Nanobody design against a Bacteroidota DinB-like domain-containing protein

The target is a DinB-like domain-containing protein from Bacteroidota.

Target sequence, possibly a single domain of the protein: MKTTLLENLEKSRNYTIQTAQSMPENKFDFKPVDEVWSFKELIHHIAYCIQWMEDNFLKNKEADWAPPSVKGSKSEIIDYINKAYADVTSTIKGVEKLTDAQINGVYAIIDHSTHHRGQAVTYLRCNHIDPPEYVFLA

Starting nanobody (both chains are numbered sequentially, with no antibody scheme): EVQLQESGGGLVQAGGSLRLSCAASGSIFSMFLMGWYRQAPGKQREVVAVIFMGGRISYVDSVKGRFTISRDNAKNTVYLQMNSLKPEDTAVYYCNVFEMDDRDKQEWGKGTLVTVSS

Here is the predicted structure of the unmutated complex.
């Protein structure tokens, strides 16, 4: 169970990073329509929500939802994604036996990331950029 | 925008039961997460029970076997049945829903106080 969750987290991280990397710096603020997030806001949201779910379900910490202003370069946003996934991986590795809440939290992180990564793929297509090949989970 | 209203809190003796309700102003059928959280005096707000998308349910260990989360989609209501209550369960209980679409939304209720006397 734990080994498969860690493998799927790593696949999710790599796929999210590859997807974000595919959008050029000068298109990182792209919005398909005014009503949706920019690409930068969307990718930032993935990272923030990973942190929120980790705090809430994996660590049982304070559950406030207070996303910060979205700032930074493409590389800073990608670093944020990497850190968010790395923190989850570190937390799971540090636990000998996962609780049901922790297992369901990891599934929620992966599920949520998959949903918004699918949106990000569409942003890439709007800019005539071929997205990374689909990555199947174990 | 979904609005949430909790009810069912109150004063109860240890060993007693309460049923909390969280009425939503709109559909809860396809929410990504729905849950109950609590905040005891001087403590951080913590998760109590969550229904994940797909129907998976999780409880914090301290309430397992005593609390049951459920939902009624026709009434747009989430419930928390609390049995075998302990003084340690004293807290303000909050309902939360997490809607996942093209722009995620979270909504919190205002809370309902549960006091468990020894």
């Amino acid at each position: 169970m734990k080994t498969t969750l860690l493998e799927n987290l790593e696949k999710s991280r790599n796929y999210t990073i590859q997807t974000a990397q595919s959008m050029p710096e000068n298109k990182f603020d792209f919005k398909p329509v005014d009503e949706v997030w920019s690409f930068k806001e969307l990718i930032h949201h993935i990272a923030y929500c990973i942190q929120w779910m980790e705090d809430n379900f994996l660590k049982n910490k304070e559950a406030d939802w207070a996303p910060p202003s979205v700032k930074g370069s493409k590389s800073e946003i990608i670093d944020y994604i990497n850190k968010a996934y790395a923190d989850v991986t570190s937390t799971i590795k540090g636990v000998e036996k996962l609780t049901d809440a922790q297992i369901n939290g990891v599934y929620a992180i992966i599920d949520h990331s998959t949903h918004h990564r699918g949106q990000a793929v569409t942003y890439l297509r709007c800019n005539h950029i071929d997205p990374p090949e689909y990555v199947f989970l174990a | 925008e979904v609005q949430l209203q909790e009810s069912g809190g109150g004063l109860v003796q240890a060993g007693g039961s309460l049923r909390l309700s969280c009425a939503a102003s709109g559909s809860i059928f396809s929410m990504f997460l729905m849950g109950w959280y609590r905040q005891a005096p001087g403590k951080q707000r913590e998760v109590v029970a969550v229904i994940f998308m797909g129907g998976r349910i999780s409880y914090v260990d301290s309430v397992k076997g005593r609390f049951t989360i459920s939902r009624d989609n026709a009434k747009n209501t989430v419930y928390l049945q609390m049995n075998s209550l302990k003084p340690e369960d004293t807290a303000v209980y909050y309902c939360n829903v997490f809607e996942m679409d093209d722009r995620d939304k979270q909504e919190w209720g205002k809370g309902t106080l549960v006091t468990v006397s020894s």

All structures and effects described here are predictions from models, and none has been checked by experiment.

F98Y, in the nanobody's CDR3, is predicted to impair binding. In the starting design, Phe98 lies against the target's Cys49, Trp52, Trp65 and His112. With tyrosine the nanobody docks differently, and the ring keeps only Trp65. The added hydroxyl may be hard to accommodate in this design's original arrangement. The starting design stays as the parent, the best design so far, on which the next variant is built.

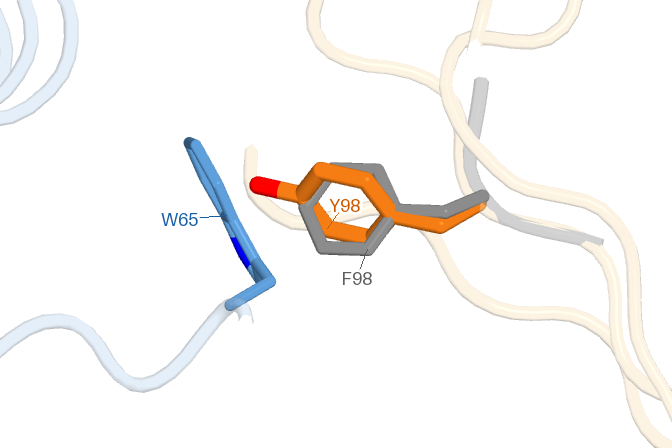
F98Y near target Trp65 with the designs superimposed, showing the old side chain in gray, the new one in orange and the target in blue. Each close-up shows one of several predicted models, with close polar atoms joined by dashes; the text follows the consensus of the predictions, so the two can differ.

L33V+F52I makes predicted binding much weaker. In the parent, Leu33 of CDR1 and Phe52 of CDR2 both touch the target's Phe57, and Phe52 also reaches its Asn104 and Ala108. The variant cannot be placed reliably on the target. Both new side chains are hydrophobic but smaller and branched close to the backbone, so they may fill this patch poorly. Neither swap is isolated, and both are dropped.

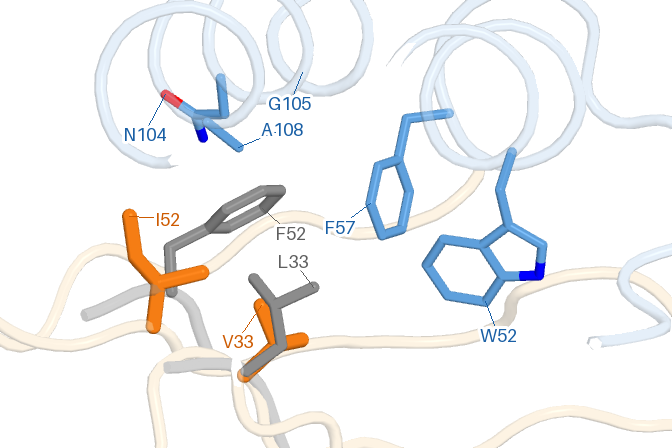
L33V+F52I overlaid on the parent, with target Trp52, Phe57, Asn104 and Ala108.

F98M is predicted to impair binding severely and is discarded. The CDR3 phenylalanine sits among the target's Cys49, Trp52, Trp65 and His112, whereas methionine yields no dependable complex. Hydrophobicity alone seems insufficient here: a flexible chain probably cannot replace a flat ring among so many aromatic neighbours.

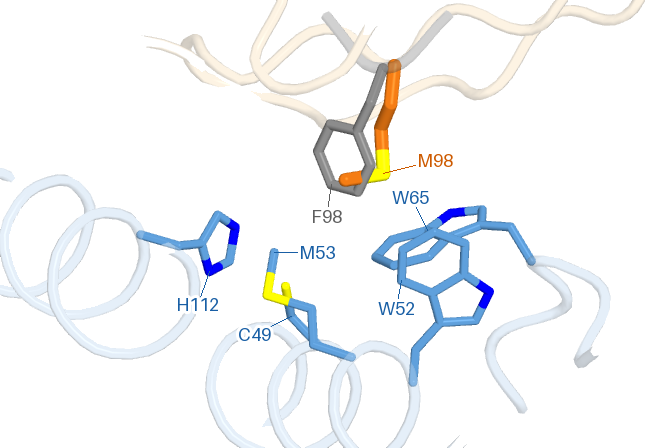
F98M with target Cys49, Trp52, Met53, Trp65 and His112.

With Q106M, in CDR3, predicted binding is stronger. Glutamine and methionine both rest against the target's Trp52 and Trp65, but a nonpolar thioether likely suits these indole rings better than a polar amide does. Elsewhere, the nanobody's Met53 gains contact with target Tyr107 and Ala108. This variant becomes the parent.

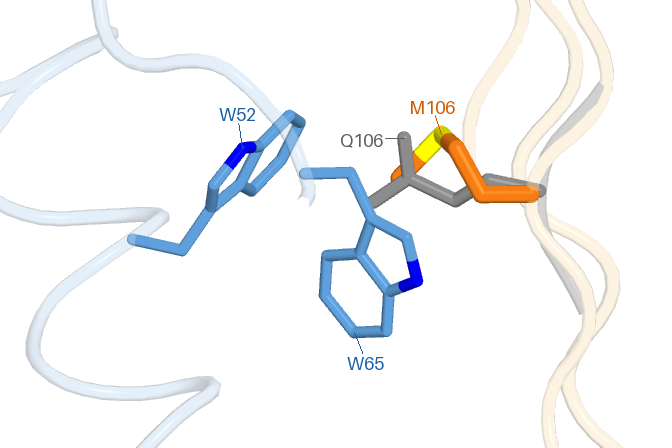
Q106M beside target Trp52 and Trp65.

F98Y, now alongside Met106, leaves predicted binding about the same. Tyr98 keeps the target's Cys49 and Trp65, loses Trp52, and hydrogen-bonds to target His45 and His112, also resting against the latter. The nanobody's Met53 loses touch with target Tyr107 and Ala108. The new bonds may simply offset the lost packing, and the parent is unchanged.

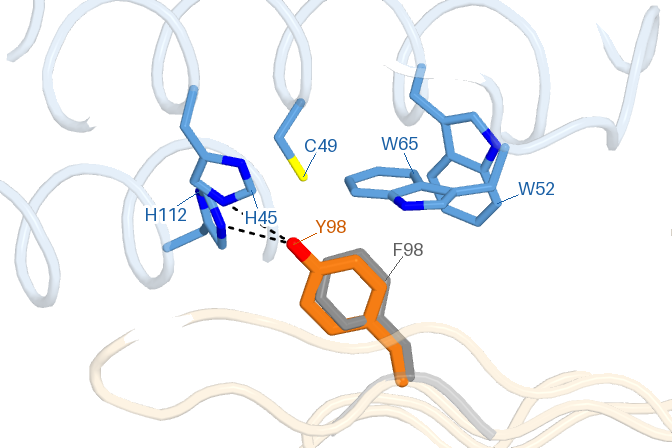
F98Y among target His45, Cys49, Trp52, Trp65 and His112.

S58D+R103K gives weaker predicted binding. In CDR2, Asp58 preserves the serine's hydrogen bonds to the target's Asn104 and Ala101 backbone. In CDR3, Lys103 touches target Val36 and Trp37 as arginine does, and adds a bond to the Glu35 backbone. These contacts do not explain the decline. Placing a charge in the serine's site could be costly, but either swap may be responsible, and neither is kept.

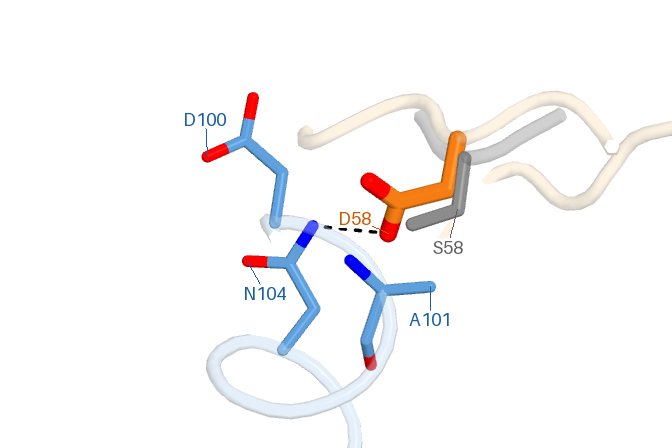
S58D with target Asp100, Ala101 and Asn104.

S58T+M106W is predicted to impair binding greatly. Thr58 still bonds to target Asn104 but loses the bond to the Ala101 backbone, while Trp106 meets the same target tryptophans as methionine. The nanobody's Phe98 also parts from target Trp52, and its Asp102 loses a backbone hydrogen bond to target Gln119. A bulky indole might displace CDR3, though the threonine could also contribute. The parent stays.

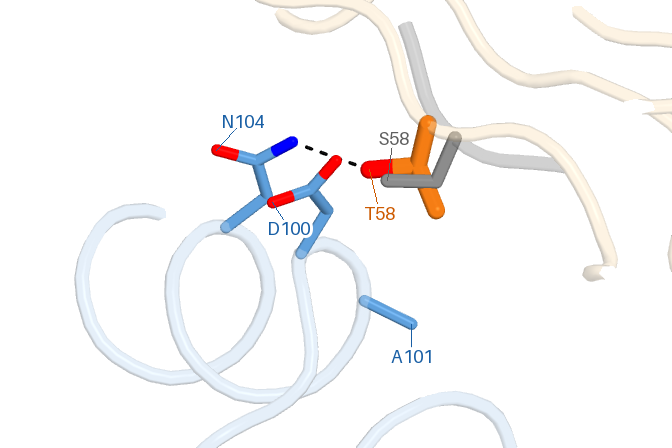
S58T near target Asp100, Ala101 and Asn104.

For M53G+M106T, predicted binding is weaker. The parent's CDR2 Met53 lies against the target's Tyr107, Ala108 and Asp111, where glycine makes no lasting contact. The shorter Thr106 reaches target Trp65 but no longer Trp52. Each swap removes nonpolar surface, so either or both could account for the loss, and the pair is set aside.

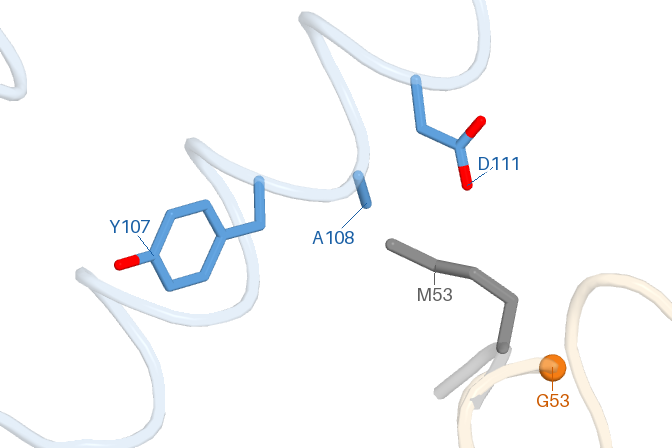
M53G with target Tyr107, Ala108 and Asp111.

F98H makes predicted binding far weaker. The phenylalanine's contacts with target Cys49, Trp52 and Trp65 disappear, the nanobody settles in another orientation, and His98 finds no stable partner. Although aromatic, imidazole is probably too small and polar for this site. The parent keeps Phe98.

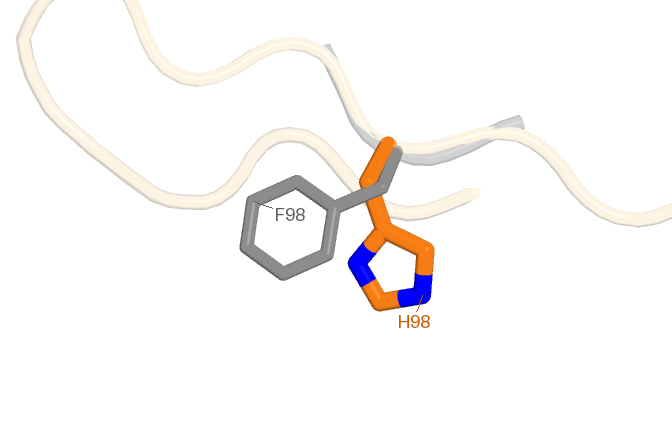
F98H with the two designs superimposed.

F52E+D102T is predicted to impair binding sharply and is not kept. In the parent, Phe52 covers the target's Phe57, Asn104 and Ala108, and Asp102 of CDR3 makes a backbone hydrogen bond to target Gln119. No trustworthy bound structure emerges for the variant. A carboxylate in a largely nonpolar patch is a plausible cause, but its effect cannot be separated from that of the threonine.

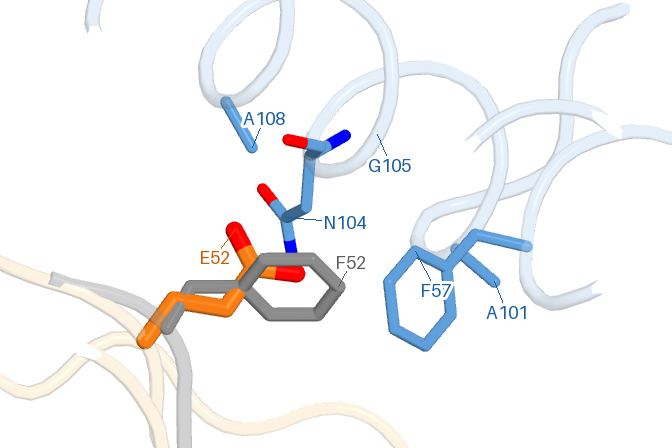
F52E overlaid on the parent, with target Phe57, Ala101, Asn104 and Ala108.

With F52I+D104L, predicted binding is much weaker. The parent's Asp104, in CDR3, leans on target Trp37 and His45 and hydrogen-bonds to His45, His112 and His116. A leucine side chain cannot form those bonds, and Ile52 lacks the ring that meets target Phe57. Either loss might explain why the variant has no well-defined position on the target. Both swaps are dropped.

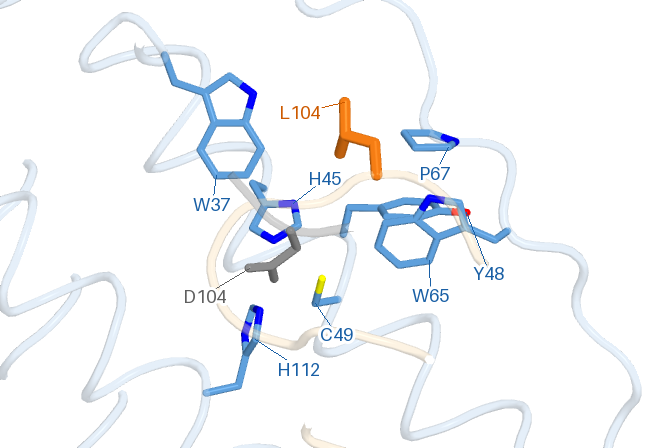
D104L overlaid on the parent, with target residues including Trp37, His45 and His112.

L33F, in CDR1, is predicted to improve binding. Leucine touches only the target's Phe57, while phenylalanine also reaches Trp52, apparently filling this aromatic patch more fully. The nanobody's Ile57 gains a backbone hydrogen bond to target Asn104, and its Lys64 a salt bridge to target Asp100. In exchange, its Phe98 gives up target Trp52, and its Met53 leaves target Tyr107 and Ala108. The new parent carries L33F+Q106M.

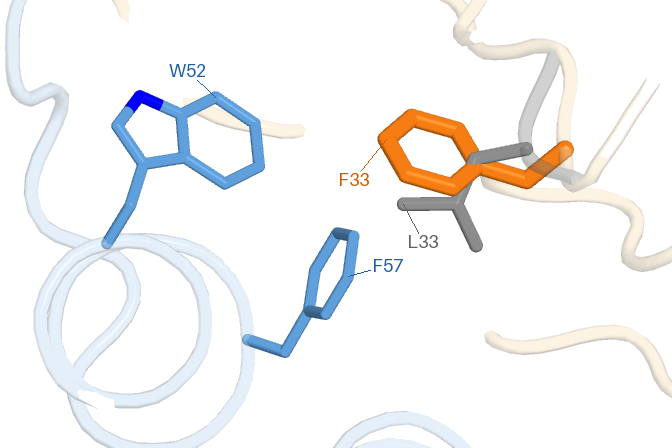
L33F beside target Trp52 and Phe57.

I57Y, in CDR2, has essentially no effect on predicted binding. Both residues bond to target Asn104 through the backbone, which may be why the side chain matters little. The nanobody's Phe52 and Ser58 lose their contacts with Asn104 at no evident net cost. The parent retains Ile57.

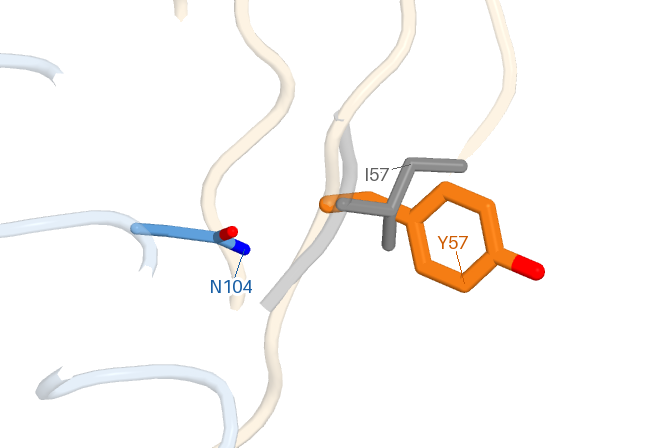
I57Y next to target Asn104.

D104Q is predicted to impair binding heavily. The aspartate's bonds to the target's His45, His112 and His116 give way to a complex too uncertain to interpret. Glutamine can form hydrogen bonds but is longer and neutral, so this single swap suggests that the histidine cluster needs aspartate's short reach, its charge, or both. Asp104 stays.

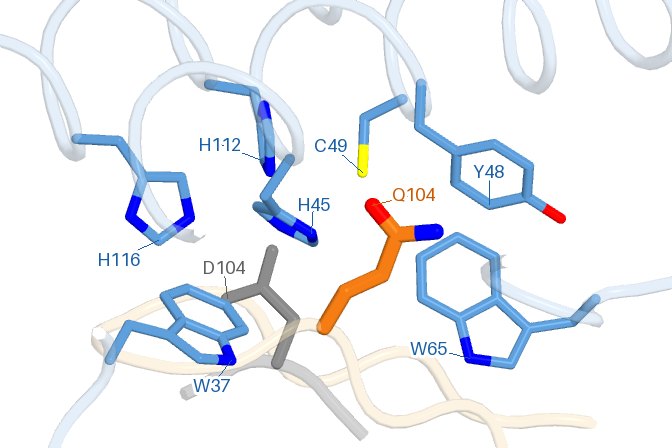
D104Q overlaid on the parent, with target residues including Trp37, His45, His112 and His116.

F29S+F98Y gives stronger predicted binding. The parent's Phe98 touches target Trp65 and His112; Tyr98 keeps these, adds Cys49, and hydrogen-bonds to His45 and His112. The nanobody's framework Arg45 gains a backbone bond to target Glu62, while position 29 in CDR1 has no persistent contact before or after. With Phe33 now covering target Trp52, tyrosine may be free to reach the histidines without sacrificing packing, which would fit its lack of benefit in earlier parents. An indirect contribution from Ser29 cannot be excluded. Both swaps join the parent.

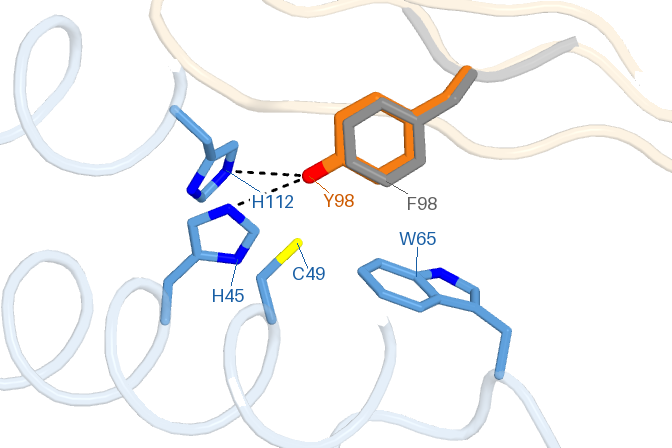
F98Y with target His45, Cys49, Trp65 and His112.

S58N is predicted to impair binding and is not adopted. Asn58 keeps the serine's contacts with target Ala101 and Asn104 and even adds a bond to the Ala101 backbone, so the local contacts offer no explanation. In the nanobody's framework, Arg45 loses its backbone bond to target Glu62 and Tyr37 comes against that residue, perhaps reflecting a small, unfavorable shift.

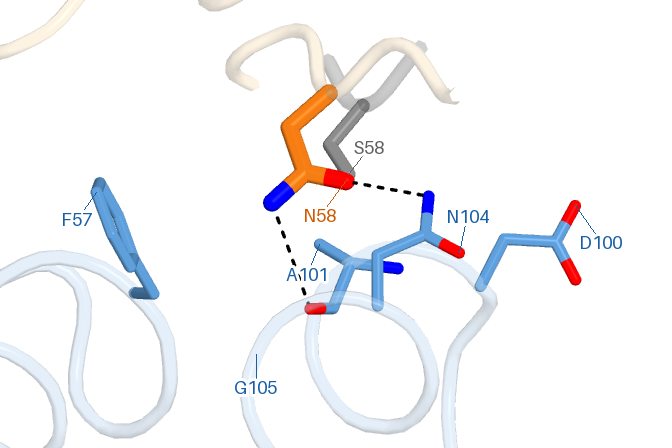
S58N among target Phe57, Asp100, Ala101 and Asn104.

With S58Y, predicted binding is far weaker. Tyrosine still touches target Ala101 but trades the bond to Asn104 for bonds to Asn60 and the Asn56 backbone, plus contact with Phe57. The nanobody's Asp101 and Asp102 gain contacts with target Gln119 and Val36 respectively, while its Arg45 loses both packing and its backbone bond with target Glu62. The large ring may wedge the nanobody out of its best fit. Ser58 stays.

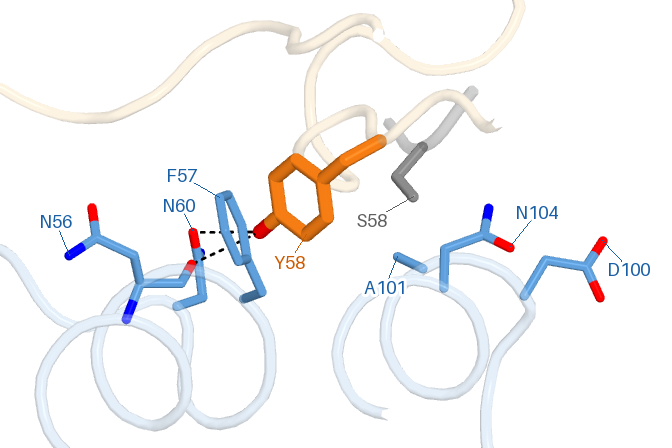
S58Y with target Asn56, Phe57, Asn60, Ala101 and Asn104.

M100N, in CDR3, is predicted to impair binding greatly. Methionine lies along the target's His112 and His115; asparagine keeps His115 and bonds to His116 but loses His112. The nanobody's Asp102 and Arg103 also lose their hydrogen bonds to target Gln119 and Glu35 respectively. The long nonpolar chain probably both covers the histidines and helps position the loop. The swap is discarded.

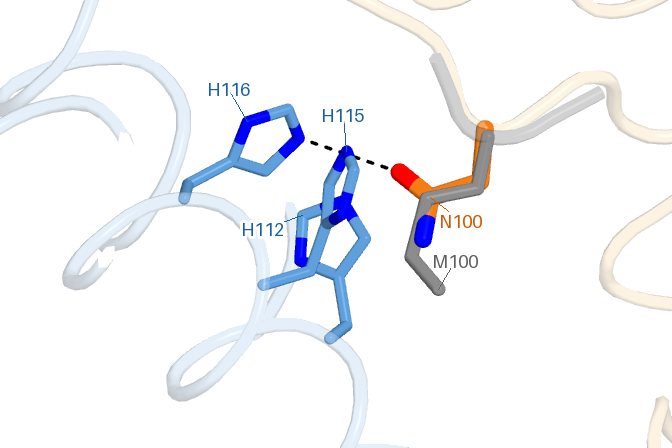
M100N beside target His112, His115 and His116.

The best design overall carries F29S+L33F+F98Y+Q106M. Its predicted binding is much stronger than that of the starting nanobody, and its interface is modelled with confidence.

Final nanobody: EVQLQESGGGLVQAGGSLRLSCAASGSISSMFFMGWYRQAPGKQREVVAVIFMGGRISYVDSVKGRFTISRDNAKNTVYLQMNSLKPEDTAVYYCNVYEMDDRDKMEWGKGTLVTVSS

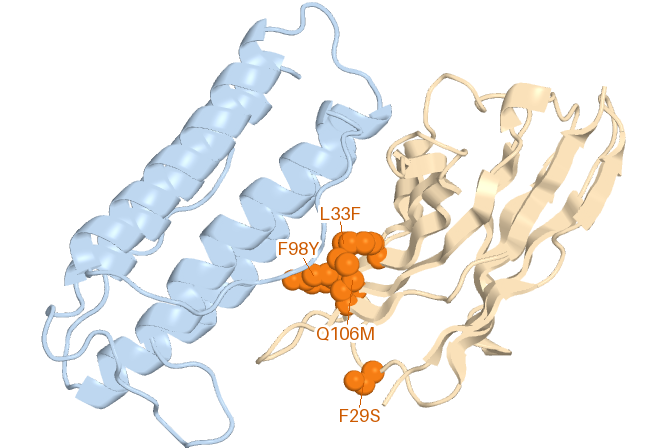
The whole final complex, with the target in pale blue, the nanobody in pale orange and the side chains of F29S+L33F+F98Y+Q106M as orange spheres.

The predictions favor a binder that covers the target's aromatic patch of Trp52, Phe57 and Trp65 with well-fitting nonpolar side chains: phenylalanine at nanobody position 33 and methionine at 106. Phe52 also appears worth keeping, although it is only ever replaced alongside another swap. Against the target's histidines, they favor a short carboxylate at nanobody position 104 and a long nonpolar chain at 100. Position 98 needs a six-membered aromatic ring, with tyrosine coming out ahead only in the design that also has Ser29, Phe33 and Met106. Near the target's Ala101 and Asn104, a small serine suits nanobody position 58, while position 57, which bonds through its backbone, accepts isoleucine or tyrosine.

The predictions argue against methionine or histidine at nanobody position 98, asparagine at 100, glutamine at 104 and larger residues at 58. Paired swaps also cast doubt on isoleucine or glutamate at 52, leucine at 104, and threonine or tryptophan at 106. An extra hydrogen bond is no assurance of stronger predicted binding, especially when it costs packing or contacts elsewhere in the interface.